The starting design was a 122-residue nanobody (VHH) modelled against a bacterial nucleotidyltransferase domain-containing protein.

Target sequence: MLTQSDRQTVAEFTRRLKRTISVRDVRVFGSRARGNAAPDSGLDVFVVLESCTPELRQRINDIAWEVGFEDDKIISPLVATVDQLERGPFSASPLLLAIEQEGVRL

Starting design: EVQLVESGGGLVQPGGSLTLSCAASGFTFTSYKMAWYRQAPGKKRELVAGIFRNGYTFYMDSVKGRFTISRDNAKNSVYLQMNSLRAEDTAVYYCAAIKKLSPDKREPIAYWGQGTLVTVSS

The two are predicted to dock like this:
């Protein structure tokens, strides 16, 4: 289950992403979303974009480190495009299914 | 009194190297995560690299693979090794010590140095 602190961190991460990047969806997943996180585990965040370039991936990672460092957390972004979610083998992957089942939007 | 004193800046040619140092005093060094920021003329101050209390490091993409942050808790010091310097690395570099006040608040205590100038030019 997400703490108030985790919710605030993801909200700030999302806010900074949306200032410069066209983001379709942001969800927390993994052990923190399930409520069985170890105390020092990272904060897994699924980010859906319209399109992605190496530069956008770098920008997302930089924002994750900036916000995470400010909040004393490790943010681990997983980036996908709308096309990847709707077509091809990733659309049926066990990880995506888990995110759709257990992911938390803020 | 809290002090962070940067040193090691200077003029260097493109492709060159410098090591910045930051000596800390007046607070419990091991309780703080440390970072280097920089501010180029006409730009906002930006994060360059950080090091958590447990020694875990991270780097902004623009310096990854070229810069290395480290800390020496016995000497209350943090360092930035800068290799393969480029003109775009020209800036005043600031040492920062950051400690979160509580898990539910975003407003950490932050102490800043006065900065050291790095100029990369032919």
């Amino acid at each position: 289950m997400l703490t108030q602190s985790d919710r605030q961190t993801v909200a700030e991460f999302t806010r900074r992403l949306k200032r410069t990047i066209s983001v379709r969806d942001v969800r927390v997943f993994g052990s923190r979303a399930r409520g069985n996180a170890a105390p020092d585990s990272g904060l897994d965040v699924f980010v859906v974009l319209e399109s992605c370039t190496p530069e956008l991936r770098q920008r997302i990672n930089d924002i994750a480190w900036e916000v995470g460092f400010e909040d004393d957390k490790i943010i681990s972004p997983l980036v996908a495009t709308v096309d990847q979610l709707e077509r091809g083998p990733f659309s049926a992957s066990p990880l995506l299914l888990a995110i759709e089942q257990e992911g938390v939007r803020l | 009194e809290v002090q962070l004193v940067e040193s090691g800046g200077g003029l260097v040619q493109p492709g060159g190297s410098l090591t910045l140092s930051c000596a800390a005093s007046g607070f419990t060094f091991t309780s703080y995560k440390m970072a280097w920021y920089r501010q180029a003329p006409g730009k906002k101050r930006e994060l360059v690299a950080g090091i958590f209390r447990n020694g875990y490091t991270f780097y902004m993409d623009s310096v990854k693979g070229r810069f290395t942050i480290s800390r020496d808790n016995a000497k209350n010091s943090v360092y930035l090794q800068m290799n393969s310097l480029r003109a775009e690395d020209t800036a005043v570099y600031y040492c920062a010590a950051i400690k979160k006040l509580s898990p539910d608040k975003r407003e950490p205590i932050a102490y800043w140095g006065q900065g050291t100038l790095v100029t990369v030019s032919s």

Every structure and binding outcome described here was predicted by computation, and none was measured. Residues are numbered sequentially along each chain, not by an antibody convention.

The binder sat on a largely acidic target helix and the loop after it. Binder Lys33, Ala35, Phe52, Phe58 and Ile98 surrounded target Phe69, while binder Lys33, Arg53, Lys100 and Arg106 met the target's acidic run of Glu70, Asp71 and Asp72. The binder's framework residues Leu47, Met60 and Asp61 lay further along the helix, and its CDR3 reached across to target Ser5 and Glu12. Each trial modified the best design so far, called the template.

## Trial 1: p.Lys33Met

Binder Lys33, in CDR1, formed a salt bridge with target Asp72, lay against target Phe69 and hydrogen-bonded to that residue's backbone. Of the template and the p.Lys33Met variant, the better predicted binder was the template. The variant could not be placed reliably on the target. Methionine offers a similar length without the charged amine, so losing the polar contacts was the likely cost.

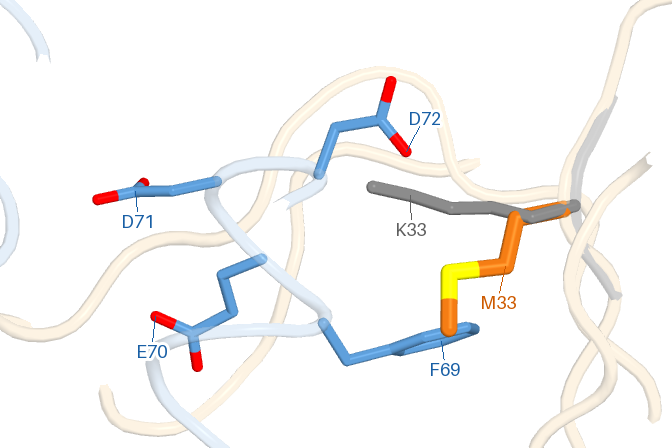
The p.Lys33Met variant laid onto the template's pose, with the old side chain gray, the new one orange, and target Phe69, Glu70, Asp71 and Asp72 blue. These views use one predicted model apiece and draw its polar contacts as dashes; the discussion ignores those that don't recur across predictions.

## Trial 2: p.Phe52Tyr

Binder Phe52, in CDR2, rested against target Phe69, Asp72 and Ile74. It was changed to tyrosine, and the predicted outcome for binding was a decline. No dependable arrangement of the complex emerged. The added hydroxyl may have lacked room or a hydrogen-bonding partner.

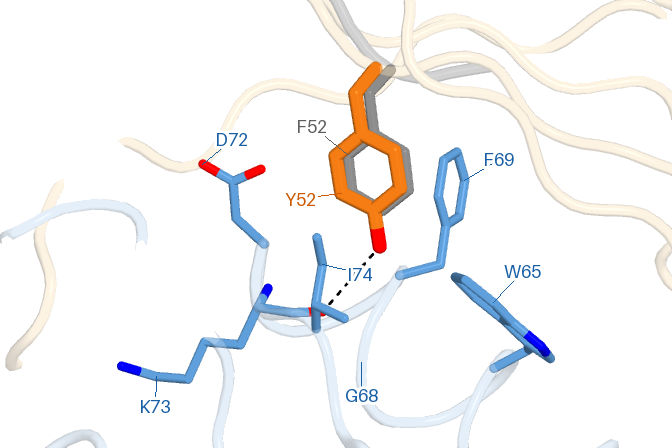
The p.Phe52Tyr change among target residues including Trp65, Phe69, Asp72 and Ile74.

## Trial 3: p.Arg106Leu

Binder Arg106, in CDR3, made salt bridges with target Glu70 and Asp71 and touched target Glu12, although it also lay near the positive charge of target Arg16. In summary, p.Arg106Leu was a predicted setback. The variant's contacts were too uncertain to read. Leucine cannot pair with acids, and those pairings probably outweighed any repulsion between the arginines.

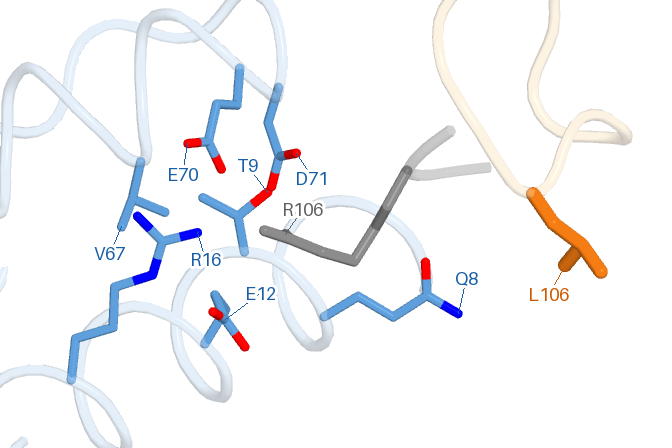
The p.Arg106Leu variant overlaid on the template's pose, near target Glu12, Arg16, Glu70 and Asp71.

## Trial 4: p.Lys33Ala

This change shortened binder Lys33, the partner of target Phe69 and Asp72, to a methyl side chain. It was predicted to make the nanobody bind worse, and no trustworthy pose resulted. Since both methionine and alanine fell short, lysine's charged tip seemed to be the important feature.

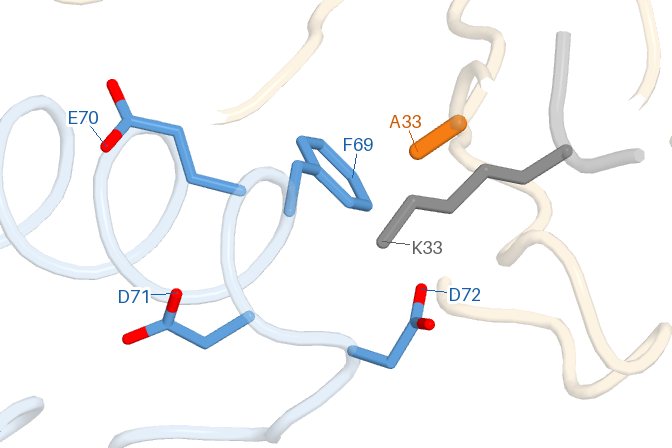
The p.Lys33Ala change beside target Phe69, Glu70, Asp71 and Asp72.

## Trial 5: p.Phe58Ser

Binder Phe58, in CDR2, lay against the rings of target Trp65 and Phe69. Once p.Phe58Ser was introduced, the modelled interaction persisted at about the same strength, and the template was retained.

The serine still touched target Trp65 and hydrogen-bonded to it. Binder Leu47 also reached that tryptophan, and binder Tyr37 gained a hydrogen bond to target Glu70. Against this, binder Tyr56 left target Trp65 and Ile74, binder Met60 left target Asp62, and binder Lys44 approached the like charge of target Arg19. The gains and losses may have cancelled.

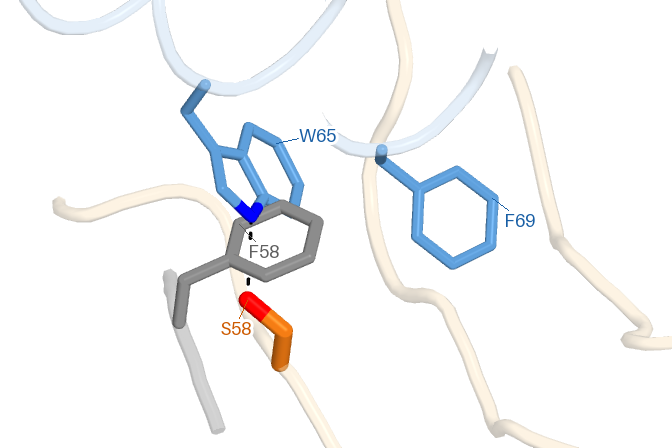
The p.Phe58Ser change with target Trp65 and Phe69.

## Trial 6: p.Pro103Arg

Binder Pro103, in CDR3, hydrogen-bonded through its backbone to target Ser5. The p.Pro103Arg substitution reduced predicted affinity and left the binder's placement uncertain. Arginine could in principle make the same backbone bond, so proline's contribution may have been to hold the loop in shape.

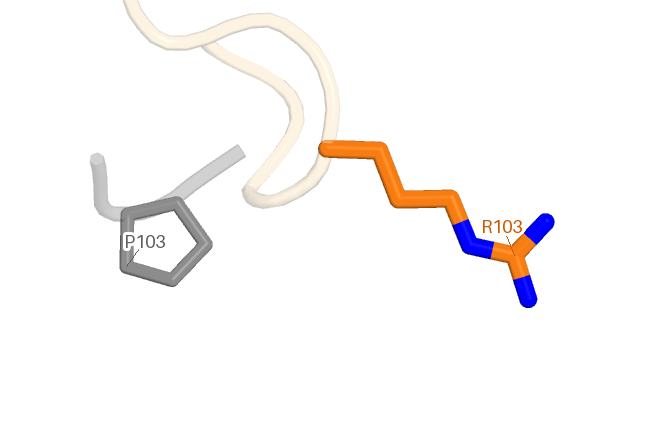
The p.Pro103Arg variant laid onto the template's pose, with no target residue close enough to draw.

## Trial 7: p.Phe52His

Histidine replaced binder Phe52, which contacted target Phe69, Asp72 and Ile74. Between the template and this variant, the predictions favored the template. The variant had no reliable pose. Histidine and tyrosine are both aromatic but more polar than phenylalanine, which suggested that this site preferred a nonpolar ring.

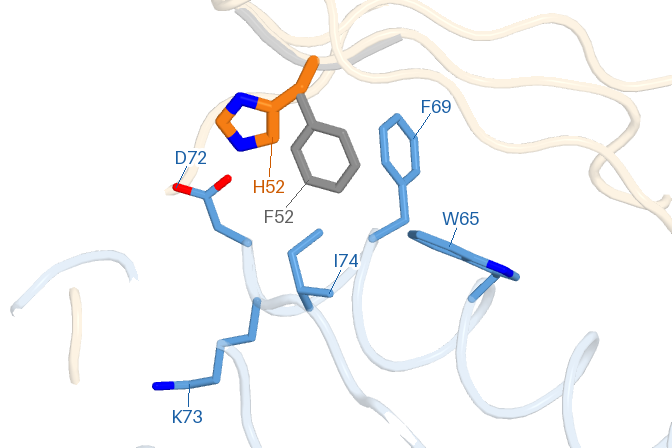
The p.Phe52His variant overlaid on the template's pose, beside target Trp65, Phe69, Asp72 and Ile74.

## Trial 8: p.Phe58Gly

The side chain of binder Phe58, which touched target Trp65 and Phe69, was removed altogether. The predicted outcome for binding was a large improvement, and the p.Phe58Gly variant became the template.

The glycine only grazed target Trp65, but binder Leu47 now packed against both target Trp65 and Phe69, and binder Lys33 gained a hydrogen bond to the backbone of target Glu70. Binder Arg53 lost its salt bridge to target Asp72, while binder Tyr56 and Met60 lost contact with target Trp65 and Asp62, respectively. Removing the ring probably let the target's aromatic side chains settle against the binder's framework. Serine had brought no such gain, so even a small side chain may have been in the way, or glycine's backbone freedom may have mattered.

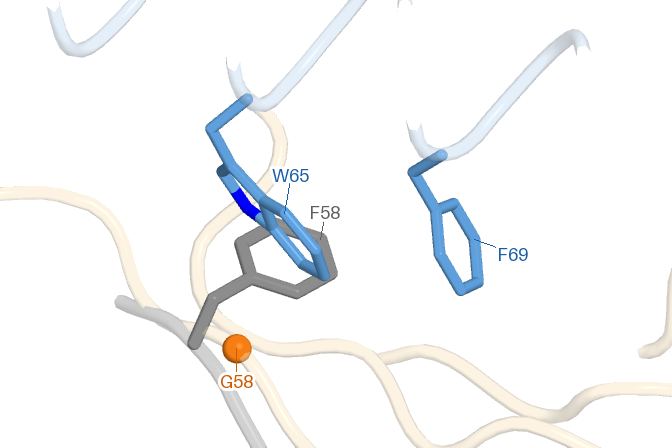
The p.Phe58Gly change with target Trp65 and Phe69.

## Trial 9: p.Tyr56Ile

In the new template, binder Tyr56 in CDR2 leaned on target Ile74. In the predictions, p.Tyr56Ile amounted to a neutral change, and the template stood. Isoleucine scarcely reached target Ile74. The backbone hydrogen bond from binder Asp104 to target Gln8 disappeared, as did the salt bridge from binder Arg106 to target Glu12. These contacts were apparently dispensable.

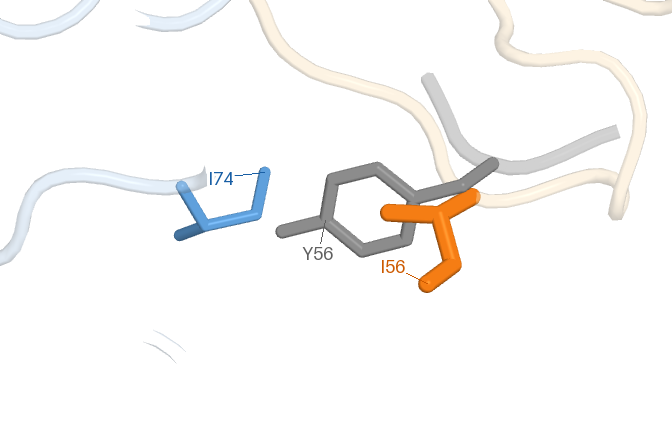
The p.Tyr56Ile change beside target Ile74.

## Trial 10: p.Phe52Leu/p.Tyr56Ile

Binder Phe52 by now contacted target Trp65 as well as Phe69, Asp72 and Ile74, the last of which also touched binder Tyr56. Together, p.Phe52Leu/p.Tyr56Ile were predicted to make the nanobody bind worse.

The leucine held only target Phe69, and the isoleucine made no consistent contact. Binder Leu47 gained a backbone hydrogen bond to target Trp65, but binder Lys100 stopped packing against target Asp71, and binder Pro103 and Asp104 lost their backbone bonds to target Ser5 and Gln8. Thinner packing was a plausible cause, though this trial alone could not separate the changes.

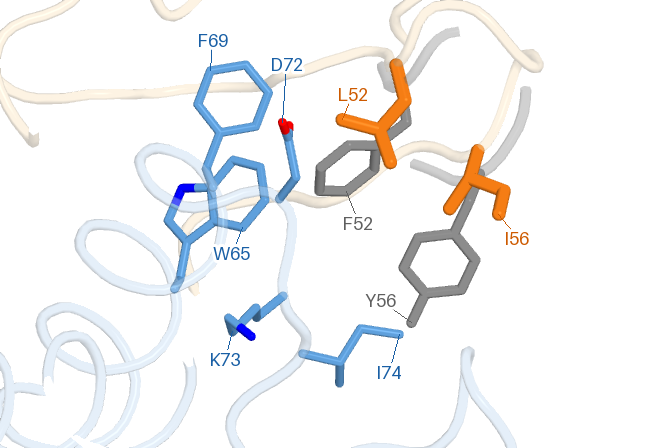
The p.Phe52Leu/p.Tyr56Ile changes with target Trp65, Phe69, Asp72 and Ile74.

## Trial 11: p.Phe52Leu

Binder Phe52, spanning target Trp65, Phe69, Asp72 and Ile74, was changed on its own. Once p.Phe52Leu was introduced, the computed interaction weakened.

Leucine again retained only target Phe69, and binder Leu47 again gained its backbone bond to target Trp65. The CDR3 contacts with target Gln8 and Glu12 that vanished in trial 9 were lost here too, but their loss had been tolerated there. The likelier cause was that leucine, though nonpolar, could not cover the same surface as a flat ring. This probably contributed to the decline in trial 10 as well.

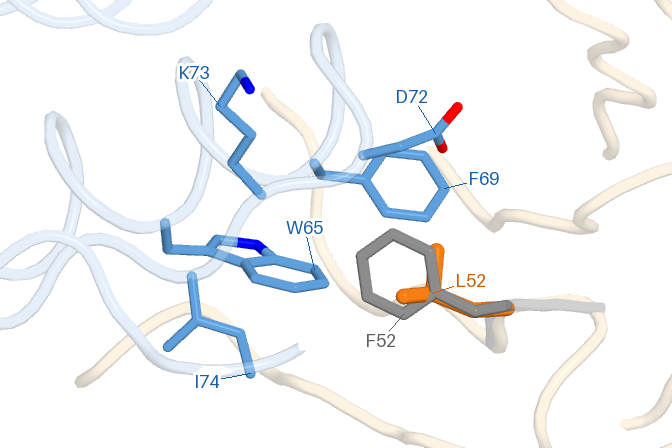
The p.Phe52Leu change with target Trp65, Phe69, Asp72 and Ile74.

## Trial 12: p.Pro108Ser

Binder Pro108, in CDR3, had no persistent contact with the target. The p.Pro108Ser substitution enhanced predicted affinity and joined p.Phe58Gly in the template. Serine only brushed target Glu70, so the contacts did not explain the gain. Releasing proline's backbone constraint may have let the loop sit more comfortably.

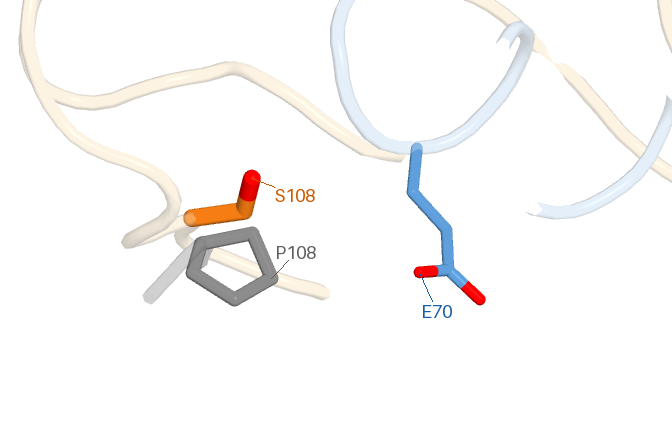
The p.Pro108Ser change near target Glu70.

## Trial 13: p.Arg106Tyr

Binder Arg106 lay against target Glu12 and Asp71, near target Arg16, and formed salt bridges with target Glu70 and Asp71. Of the template and the p.Arg106Tyr variant, the template was expected to bind better.

Tyrosine found no lasting contact. Binder Lys105 came to rest against target Asp71, and binder Pro103 lost its bond to target Ser5. As with leucine, an uncharged side chain seemed unable to replace arginine among these acids.

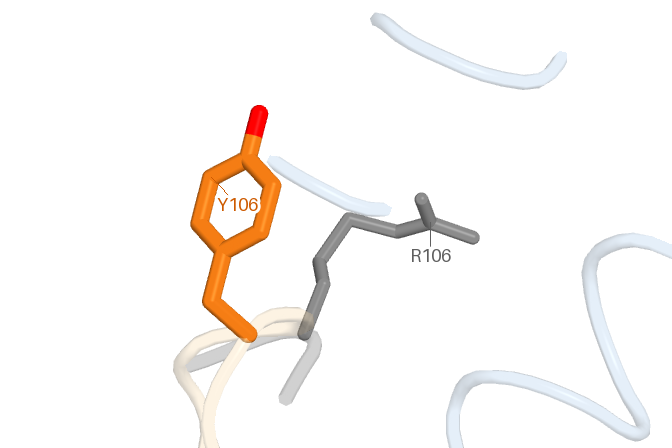
The p.Arg106Tyr change, with the template laid onto the variant's pose and no target residue close enough to draw.

## Trial 14: p.Gly50Glu

Binder Gly50, in CDR2, lay just within reach of target Trp65 and Phe69. It was changed to glutamate, and the predicted outcome was a steep decline in binding. The complex could not be modelled with confidence. Glutamate probably crowded the target's rings, and its charge would also be poorly suited to this acidic surface.

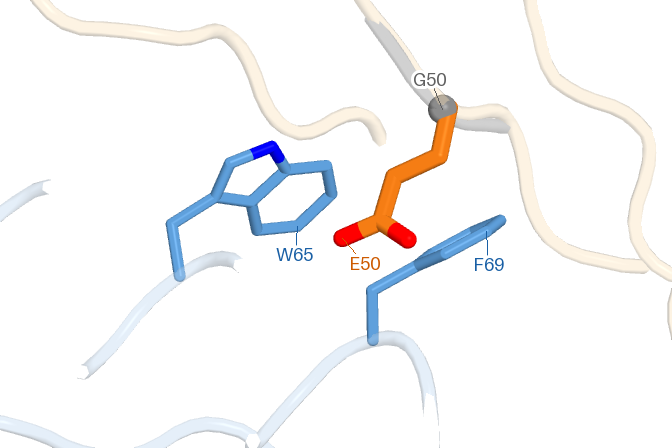
The p.Gly50Glu variant laid onto the template's pose, with target Trp65 and Phe69.

## Trial 15: p.Tyr59Val

Binder Tyr59, in CDR2, made only glancing contact with target Trp65. Overall, p.Tyr59Val was computed to be a neutral change and was not carried forward. Valine kept the same faint contact, suggesting that the tyrosine ring contributed little directly.

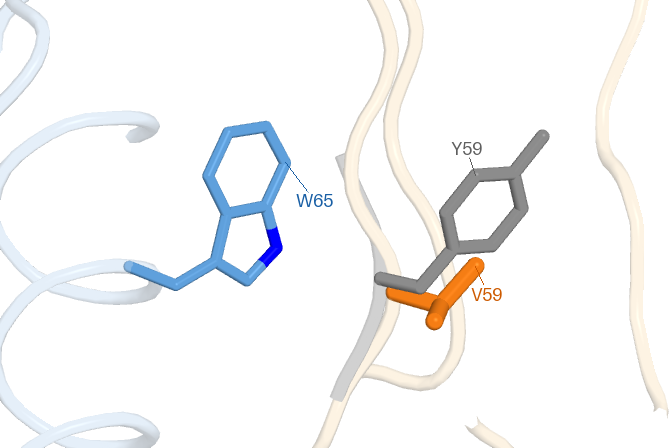
The p.Tyr59Val change near target Trp65.

## Trial 16: p.Tyr59Arg

Arginine replaced binder Tyr59 at its marginal contact with target Trp65. The nanobody was predicted to bind about as well as before, and the template was kept. Arginine also just skimmed the tryptophan. Tolerance of both a short branched residue and a long charged one suggested that this side chain pointed away from the interface.

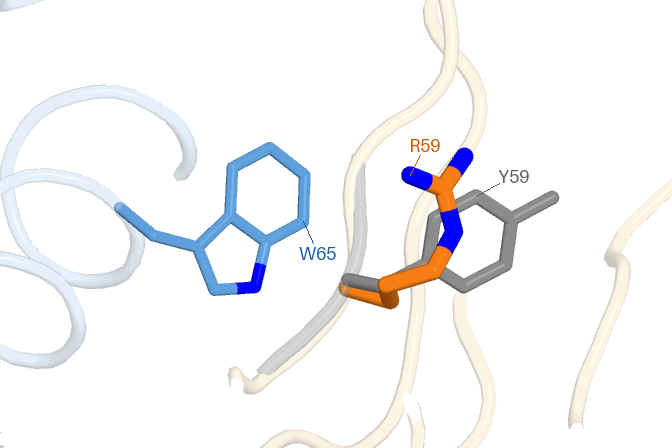
The p.Tyr59Arg change near target Trp65.

## Trial 17: p.Gly50Asn

Binder Gly50, in light contact with target Trp65 and Phe69, received an uncharged polar side chain. With p.Gly50Asn in place, the predicted interaction weakened greatly, and no credible pose remained. Charge alone therefore could not account for both results at this position. Lack of room beside the target's rings was the simplest shared explanation.

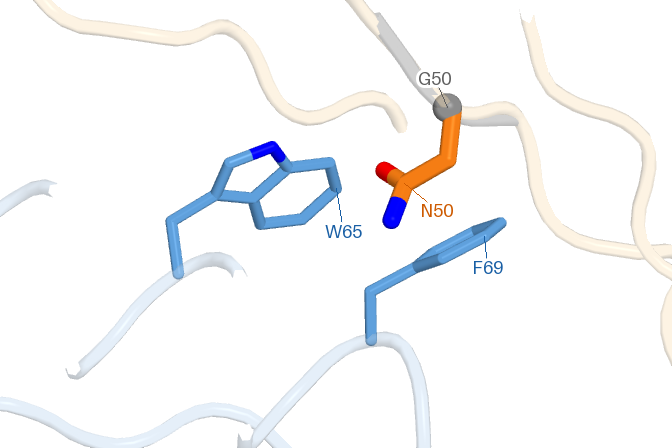
The p.Gly50Asn variant overlaid on the template's pose, with target Trp65 and Phe69.

## Trial 18: p.Tyr56Ile/p.Tyr59Phe

Binder Tyr56 rested on target Ile74, and binder Tyr59 grazed target Trp65. The p.Tyr56Ile/p.Tyr59Phe substitutions enhanced predicted affinity, and both entered the template.

The new residues touched those same partners only lightly. Binder Leu47 gained a backbone hydrogen bond to target Trp65, binder Asp61 packed against target Asn61, and binder Phe52 lost contact with target Trp65. A small shift along the helix may have helped. Neither change could be credited separately, since p.Tyr56Ile had been neutral on an earlier template and p.Tyr59Phe was not tried alone.

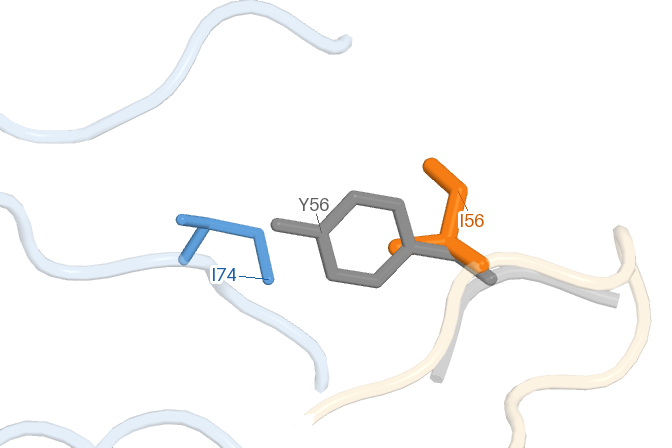
The p.Tyr56Ile change from this pair, beside target Ile74.

## Trial 19: p.Lys105Thr

Binder Lys105, in CDR3, scarcely contacted target Gln8. Neither the template nor the p.Lys105Thr variant was predicted to be clearly the better binder, so the template stayed. Threonine made the same marginal contact, and the positive charge here appeared unnecessary.

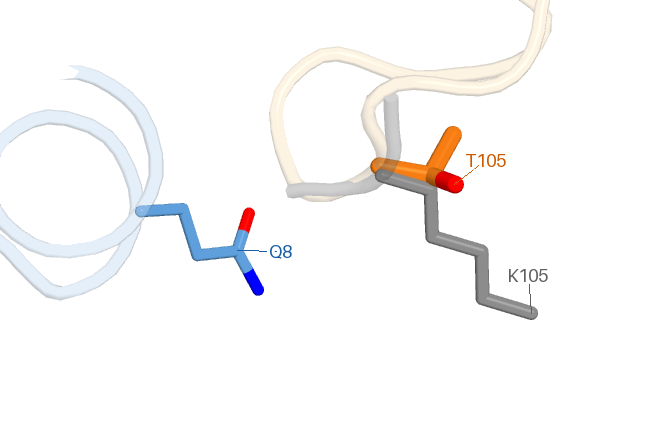
The p.Lys105Thr change near target Gln8.

## The best design and the target's preferences

The highest-ranked variant was that of trial 18, carrying p.Tyr56Ile/p.Phe58Gly/p.Tyr59Phe/p.Pro108Ser. It was predicted to bind far better than the starting design, and its interface was modelled with confidence.

Final design: EVQLVESGGGLVQPGGSLTLSCAASGFTFTSYKMAWYRQAPGKKRELVAGIFRNGITGFMDSVKGRFTISRDNAKNSVYLQMNSLRAEDTAVYYCAAIKKLSPDKRESIAYWGQGTLVTVSS

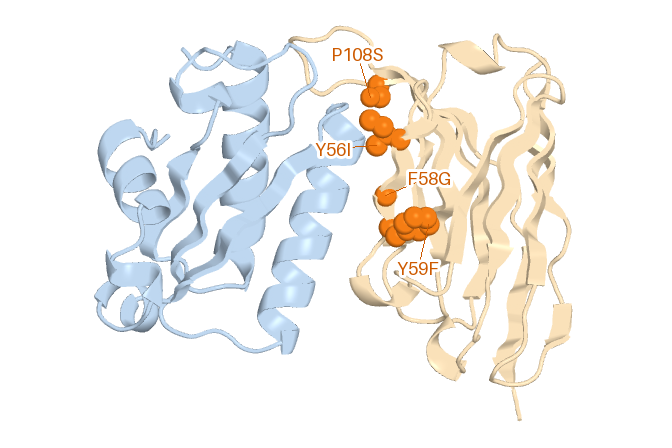
The whole final complex, with the target pale blue, the binder pale orange and the side chains that differ from the start as orange spheres.

The predictions favored a binder that made room for target Trp65 and Phe69. That meant glycine at binder positions 50 and 58, with binder Ala35, Leu47 and Phe52 supplying the nonpolar surroundings. At binder position 52, phenylalanine was preferred over both leucine and the more polar rings.

For the target's Glu70, Asp71 and Asp72, the predictions favored long, positively charged side chains, namely binder Lys33 and Arg106. Binder Asp61, Lys100 and Asp104 also lined the final interface, but like Ala35 and Leu47 they were never varied. In CDR3, proline was preferred to arginine at 103, and serine to proline at 108. Binder positions 56, 59 and 105 tolerated the single changes tried, and Ile56 with Phe59 was favored as a pair. The changes to avoid, by these predictions, were adding bulk at binder position 50 or 58, removing the charge at 33 or 106, and making the side chain at 52 smaller or more polar.